# Designing a minibinder for enoyl-CoA hydratase

How can a small protein cover a surface that mixes oil with charge? At this site on enoyl-CoA hydratase, isoleucine and methionine side chains lie near arginines, so a binder must bury nonpolar groups without leaving charges stranded.

Target sequence: MKEVAYADLAGLVGQELGVSDWVEVTQERVNLFAEATGDHQWIHVDVERATKEIGGPIAHGFLTLSLIPMLGAGILRVTGVTRGINYGCDKVRFTGMVRVGKRVRMRQKLVSVEPKAGGLQMKNECTIEIEGEERPACVAETISVIYGA

Starting binder, 73 residues: VSVETNVALMDAWSASMELGYRLLDENPDGDNSELEAAMGELDEAFYDGVTAEDRIEALARFARAAQRVIDRQ

All structures and binding effects here come from computer prediction, with no laboratory measurement. Each candidate carries replacements in the binder and is compared with the reference, the best design so far.

## 1. Asn6His

True or false: Asn6His would boost predicted affinity.

Result: False; predicted affinity falls sharply. In the binder's first helix, Asn6 hydrogen-bonds to the backbone of target Glu53 and packs against target Ile54. With histidine, no reliable pose emerges. Its ring probably cannot reproduce the small amide's bonding geometry.

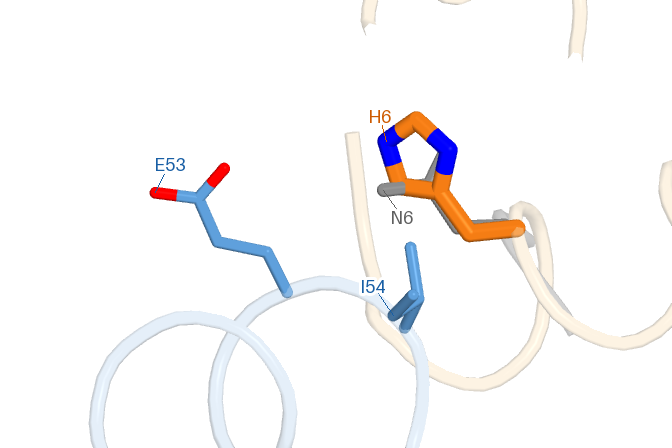
Asn6His beside target Glu53 and Ile54, with the old side chain gray, the new one orange and target residues blue. Each close-up shows one of several predicted models, with close polar atoms joined by dashes; only those that persist from model to model count as bonds in the text.

## 2. Tyr21Leu

Is the Tyr21Leu candidate predicted to bind more tightly than the reference?

Result: No, far less tightly. Tyr21, farther along the first helix, rests against target Arg93 and Thr95. Leucine leaves the placement uncertain, perhaps because a branched chain lacks the flat face that suits an arginine neighbor.

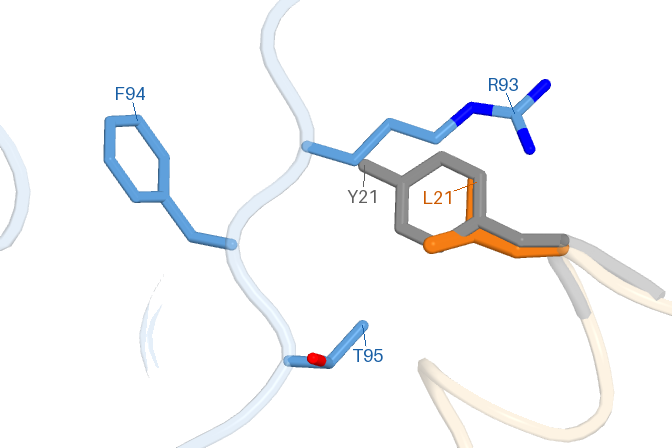
Tyr21Leu, overlaid on the reference pose, near target Arg93, Phe94 and Thr95.

## 3. Asp25Gln

Would the modelled binder bind better or worse after Asp25Gln?

Result: Worse. The first helix's Asp25 forms a salt bridge with target Arg93, whereas neutral glutamine only grazes it. Losing the charge pair is the likely cost.

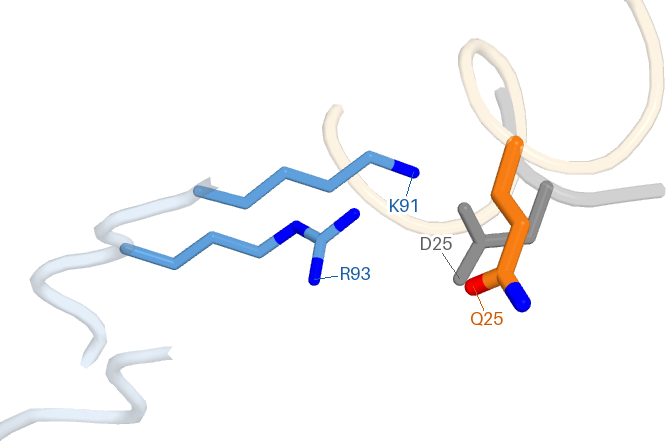
Asp25Gln near target Lys91 and Arg93.

## 4. Tyr21Lys

What does Tyr21Lys do to the computed strength of the complex?

Result: Weakens it greatly. The ring's packing on target Arg93 and Thr95 gives way to an unresolved pose. As with leucine, the missing ring may be responsible, and lysine could also repel the arginine.

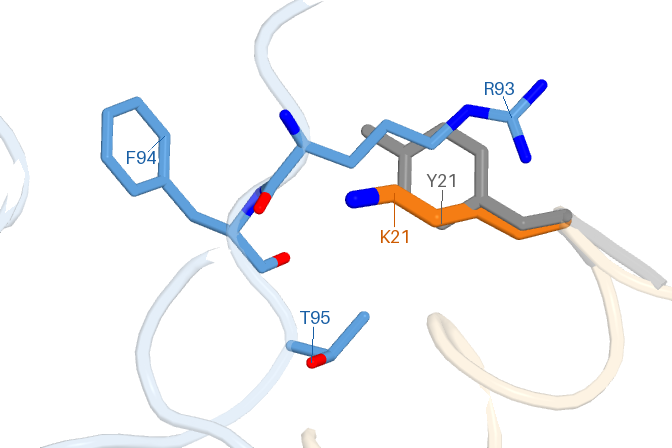
Tyr21Lys, overlaid on the reference pose, near target Arg93, Phe94 and Thr95.

## 5. Glu18Arg/Tyr21Lys

Would Glu18Arg/Tyr21Lys tighten or loosen the predicted grip?

Result: Loosen it severely. Glu18, in the first helix, makes a salt bridge with target Arg135, so the replacement reverses a matched charge. No dependable pose remains, but Tyr21Lys does that alone, leaving the effect of Glu18Arg unknown.

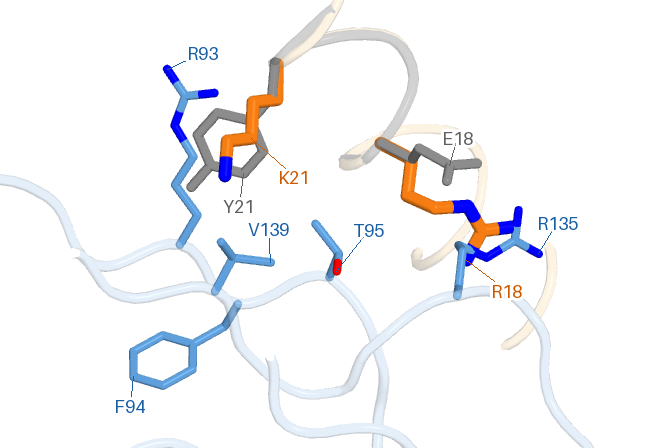
Glu18Arg/Tyr21Lys, overlaid on the reference pose, near target Arg93, Thr95 and Arg135.

## 6. Val7Met/Phe46Val

True or false: Val7Met/Phe46Val would raise computed affinity.

Result: False; computed affinity goes down. Val7, in the first helix, only brushes target Ile54 and Arg99, while Phe46, in a binder loop, covers target Ile43, Ile54 and Met97. The candidate's placement is uncertain. Valine may be too short for that nonpolar patch, though the two replacements cannot be separated.

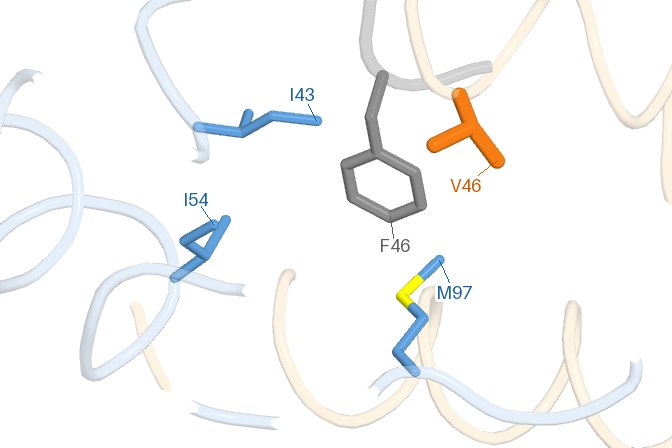
Phe46Val near target Ile43, Ile54 and Met97.

## 7. Ala15Gln/Glu18Gln

Does the Ala15Gln/Glu18Gln candidate bind more tightly than the reference in the model?

Result: Yes, more tightly, and it becomes the reference. Position 15 in the first helix makes only glancing contact with target Arg135, before and after. Gln18 keeps its packing on that arginine but gives up the salt bridge. Meanwhile, binder Asp11 gains a salt bridge to it and binder Ser14 a hydrogen bond. These new partners may suit the arginine better, although neither replacement can be credited alone.

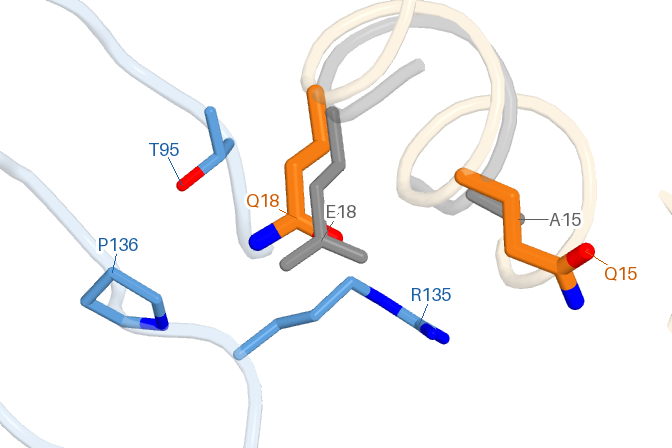
Ala15Gln/Glu18Gln near target Thr95, Arg135 and Pro136.

## 8. Ala45Phe

Is binding expected to be better or worse after Ala45Phe?

Result: Better, and the replacement is carried forward. Neither side chain at this loop position touches the target consistently. The backbone of binder Phe46 gains a hydrogen bond to target Gln41, while binder Val3 and Phe46 lose their packing on target Ile54, and binder Ser14 loses its bond to target Arg135. The loop may settle differently, but these contacts do not clearly explain the gain.

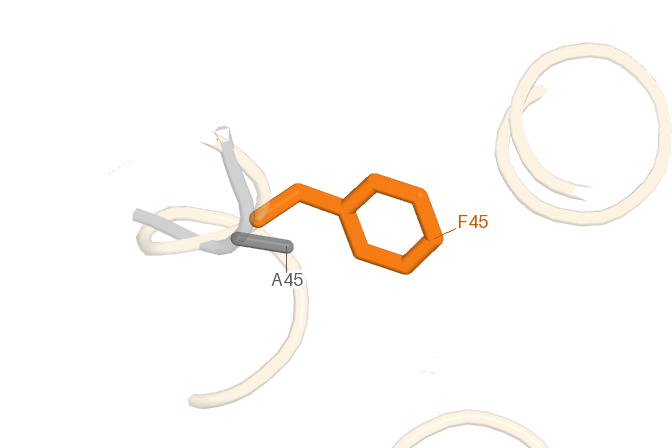
Ala45Phe, with no target residue close enough to draw.

## 9. Met10Glu/Tyr21Asp

What does Met10Glu/Tyr21Asp do to the predicted strength of the complex?

Result: Weakens it greatly. In the first helix, Met10 lies against target Ile54 and Met97, and Tyr21 against target Arg93 and Thr95. With both made acidic, no convincing pose appears. Putting charge on a nonpolar patch and removing the ring could each be costly.

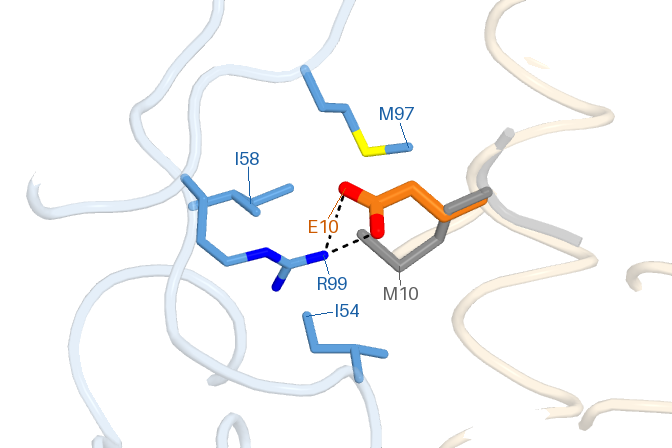
Met10Glu near target Ile54, Ile58, Met97 and Arg99.

## 10. Phe46Met

Would Phe46Met tighten or loosen the modelled grip?

Result: Tighten it, giving a new reference. Phe46 packs on target Ile43 and Met97, with backbone hydrogen bonds to target Gln41 and Trp42. Methionine gives up those bonds but reaches target Ile54 as well, plausibly because its flexible chain follows the uneven surface. Binder Val3 also regains target Ile54, and at target Arg135, binder Ser14 recovers its hydrogen bond and Gln15 now packs.

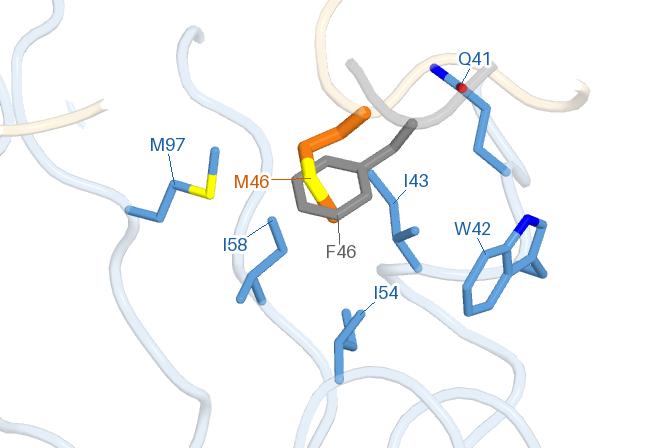
Phe46Met near target Ile43, Ile54 and Met97.

## 11. Gln15Ala/Glu41Leu

True or false: Gln15Ala/Glu41Leu would improve predicted affinity.

Result: False; predicted affinity drops. Alanine scarcely reaches target Arg135, where Gln15 packs. Position 41, in the binder's second helix, has no lasting target contact either way. Lost packing is a plausible cause, though an indirect effect of leucine remains possible.

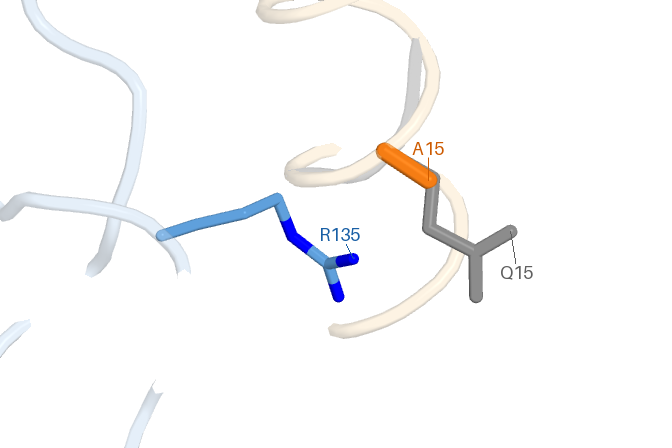
Gln15Ala beside target Arg135.

## 12. Met46Trp

Is the Met46Trp candidate expected to bind more tightly than the reference?

Result: No, less tightly. Tryptophan touches the same target residues, Ile43, Ile54 and Met97. However, hydrogen bonds disappear between binder Ser14 and target Arg135, and between binder Asp48 and target Trp42. The bulky ring may nudge the binder out of position.

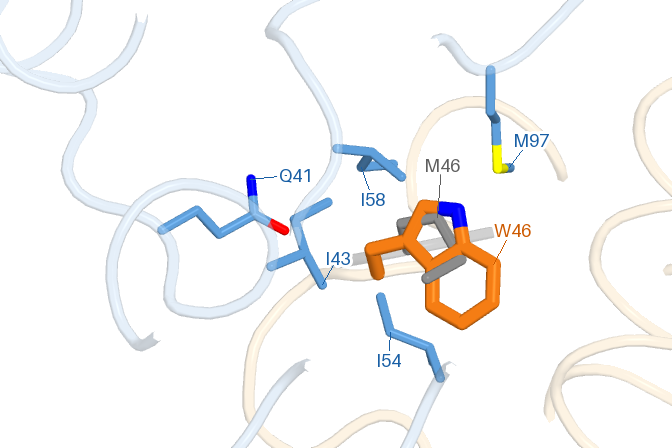
Met46Trp near target Ile43, Ile54 and Met97.

## 13. Asp11Glu/Phe45Leu

Would predicted binding be better or worse after Asp11Glu/Phe45Leu?

Result: Much worse. Glu11 preserves the first helix's salt bridge to target Arg135. Leu45 loses the light touch that Phe45 now makes on target Met97, and binder Met46 comes away from target Ile43 and Ile54. The ring may support the loop, but the longer acid could also shift the binder.

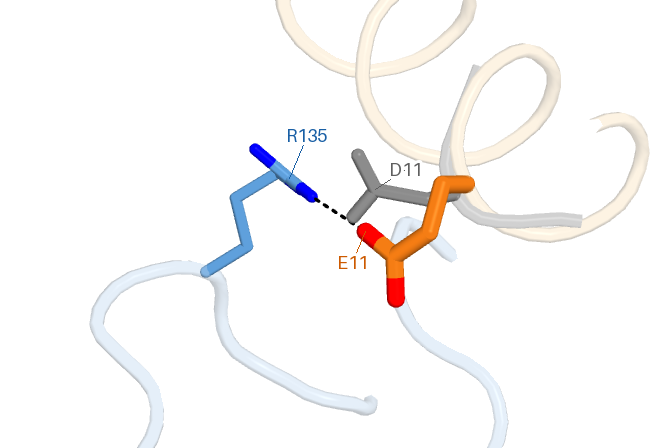
Asp11Glu beside target Arg135.

## 14. Tyr21Phe/Asp25Asn

What does Tyr21Phe/Asp25Asn do to the modelled strength of the complex?

Result: Weakens it markedly. Phenylalanine still packs on target Arg93 and Thr95, but asparagine loses the salt bridge to that arginine and holds no other steady contact. This echoes Asp25Gln, though the missing tyrosine hydroxyl may contribute.

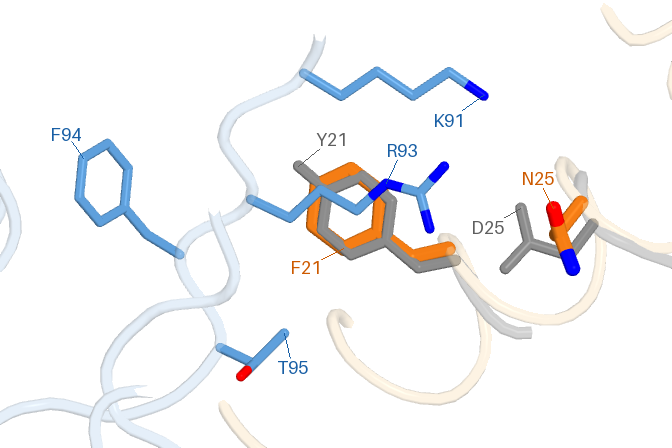
Tyr21Phe/Asp25Asn near target Lys91, Arg93 and Thr95.

## 15. Phe45Trp/Tyr47His

Would Phe45Trp/Tyr47His tighten or loosen the computed grip?

Result: Loosen it considerably. Before and after, binder loop positions 45 and 47 only skim target Met97 and Gln41, respectively. Binder Asp48 stops packing on target Trp42, suggesting a disturbed loop, but the contacts hardly account for so large a loss.

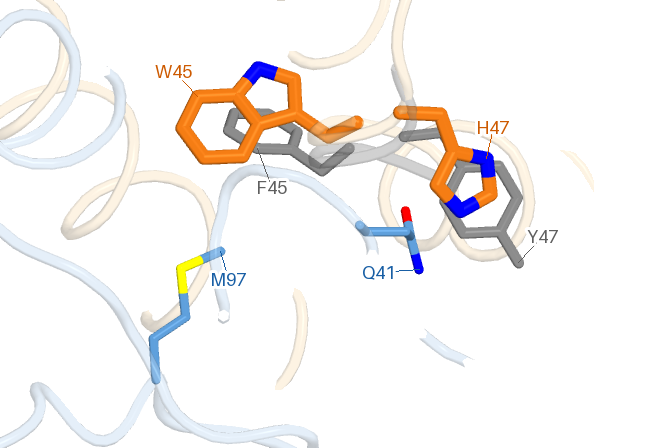
Phe45Trp/Tyr47His near target Gln41 and Met97.

## 16. Gln18Ala

True or false: Gln18Ala would boost expected affinity.

Result: False; expected affinity stays about level, and the reference keeps Gln18. Alanine still packs against target Arg135, so the amide appears dispensable.

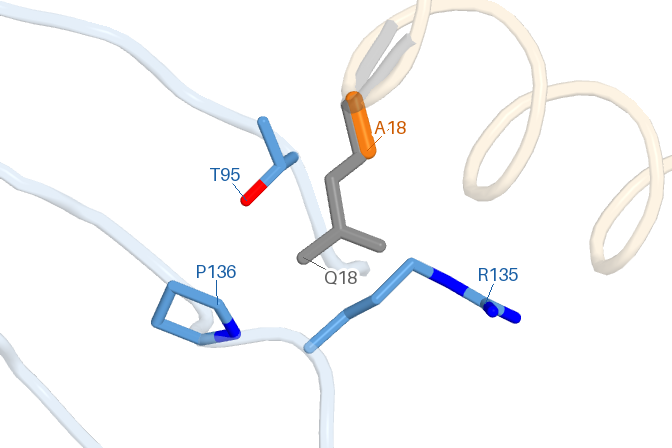
Gln18Ala near target Thr95, Arg135 and Pro136.

## 17. Asn6Lys

Is the Asn6Lys candidate predicted to bind more tightly than the reference?

Result: No, far less tightly. Asn6 bonds to the backbone of target Glu53, and with lysine no trustworthy pose forms. A positive charge might seem apt beside glutamate, but a backbone bond probably demands a reach and geometry that neither lysine nor histidine supplies.

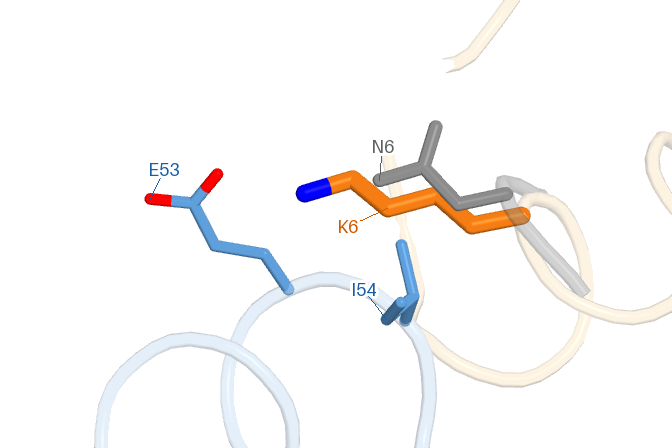
Asn6Lys near target Glu53 and Ile54.

## What this target wants from a binder

The best design is candidate 10, carrying Ala15Gln/Glu18Gln/Ala45Phe/Phe46Met. Its interface is modelled with confidence, and it is predicted to bind far better than the start.

Final binder: VSVETNVALMDAWSQSMQLGYRLLDENPDGDNSELEAAMGELDEFMYDGVTAEDRIEALARFARAAQRVIDRQ

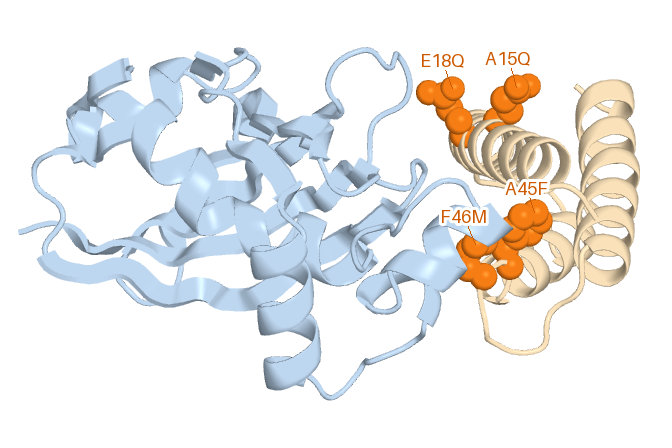
The final complex, with the target pale blue, the binder pale orange and side chains that differ from the start as orange spheres.

Along the binder's first helix, the predictions favor a small amide at position 6 for the backbone of target Glu53, and nonpolar Met10 and Trp13 against target Met97. Target Arg93 is best served by binder Tyr21 together with acidic Asp25. Target Arg135 is met by binder Asp11, Ser14 and Gln15, while position 18 accepts glutamine or alanine.

In the binder's loop, they favor phenylalanine at 45, apparently for indirect reasons, and flexible methionine at 46 over target Ile43, Ile54 and Met97, with binder Asp48 bonding to target Trp42.

They disfavor histidine or lysine at binder position 6, losing the ring at 21, neutralizing 25 and placing tryptophan at 46. Charge at 10 and valine at 46 also look unfavorable, though each appears only alongside another replacement.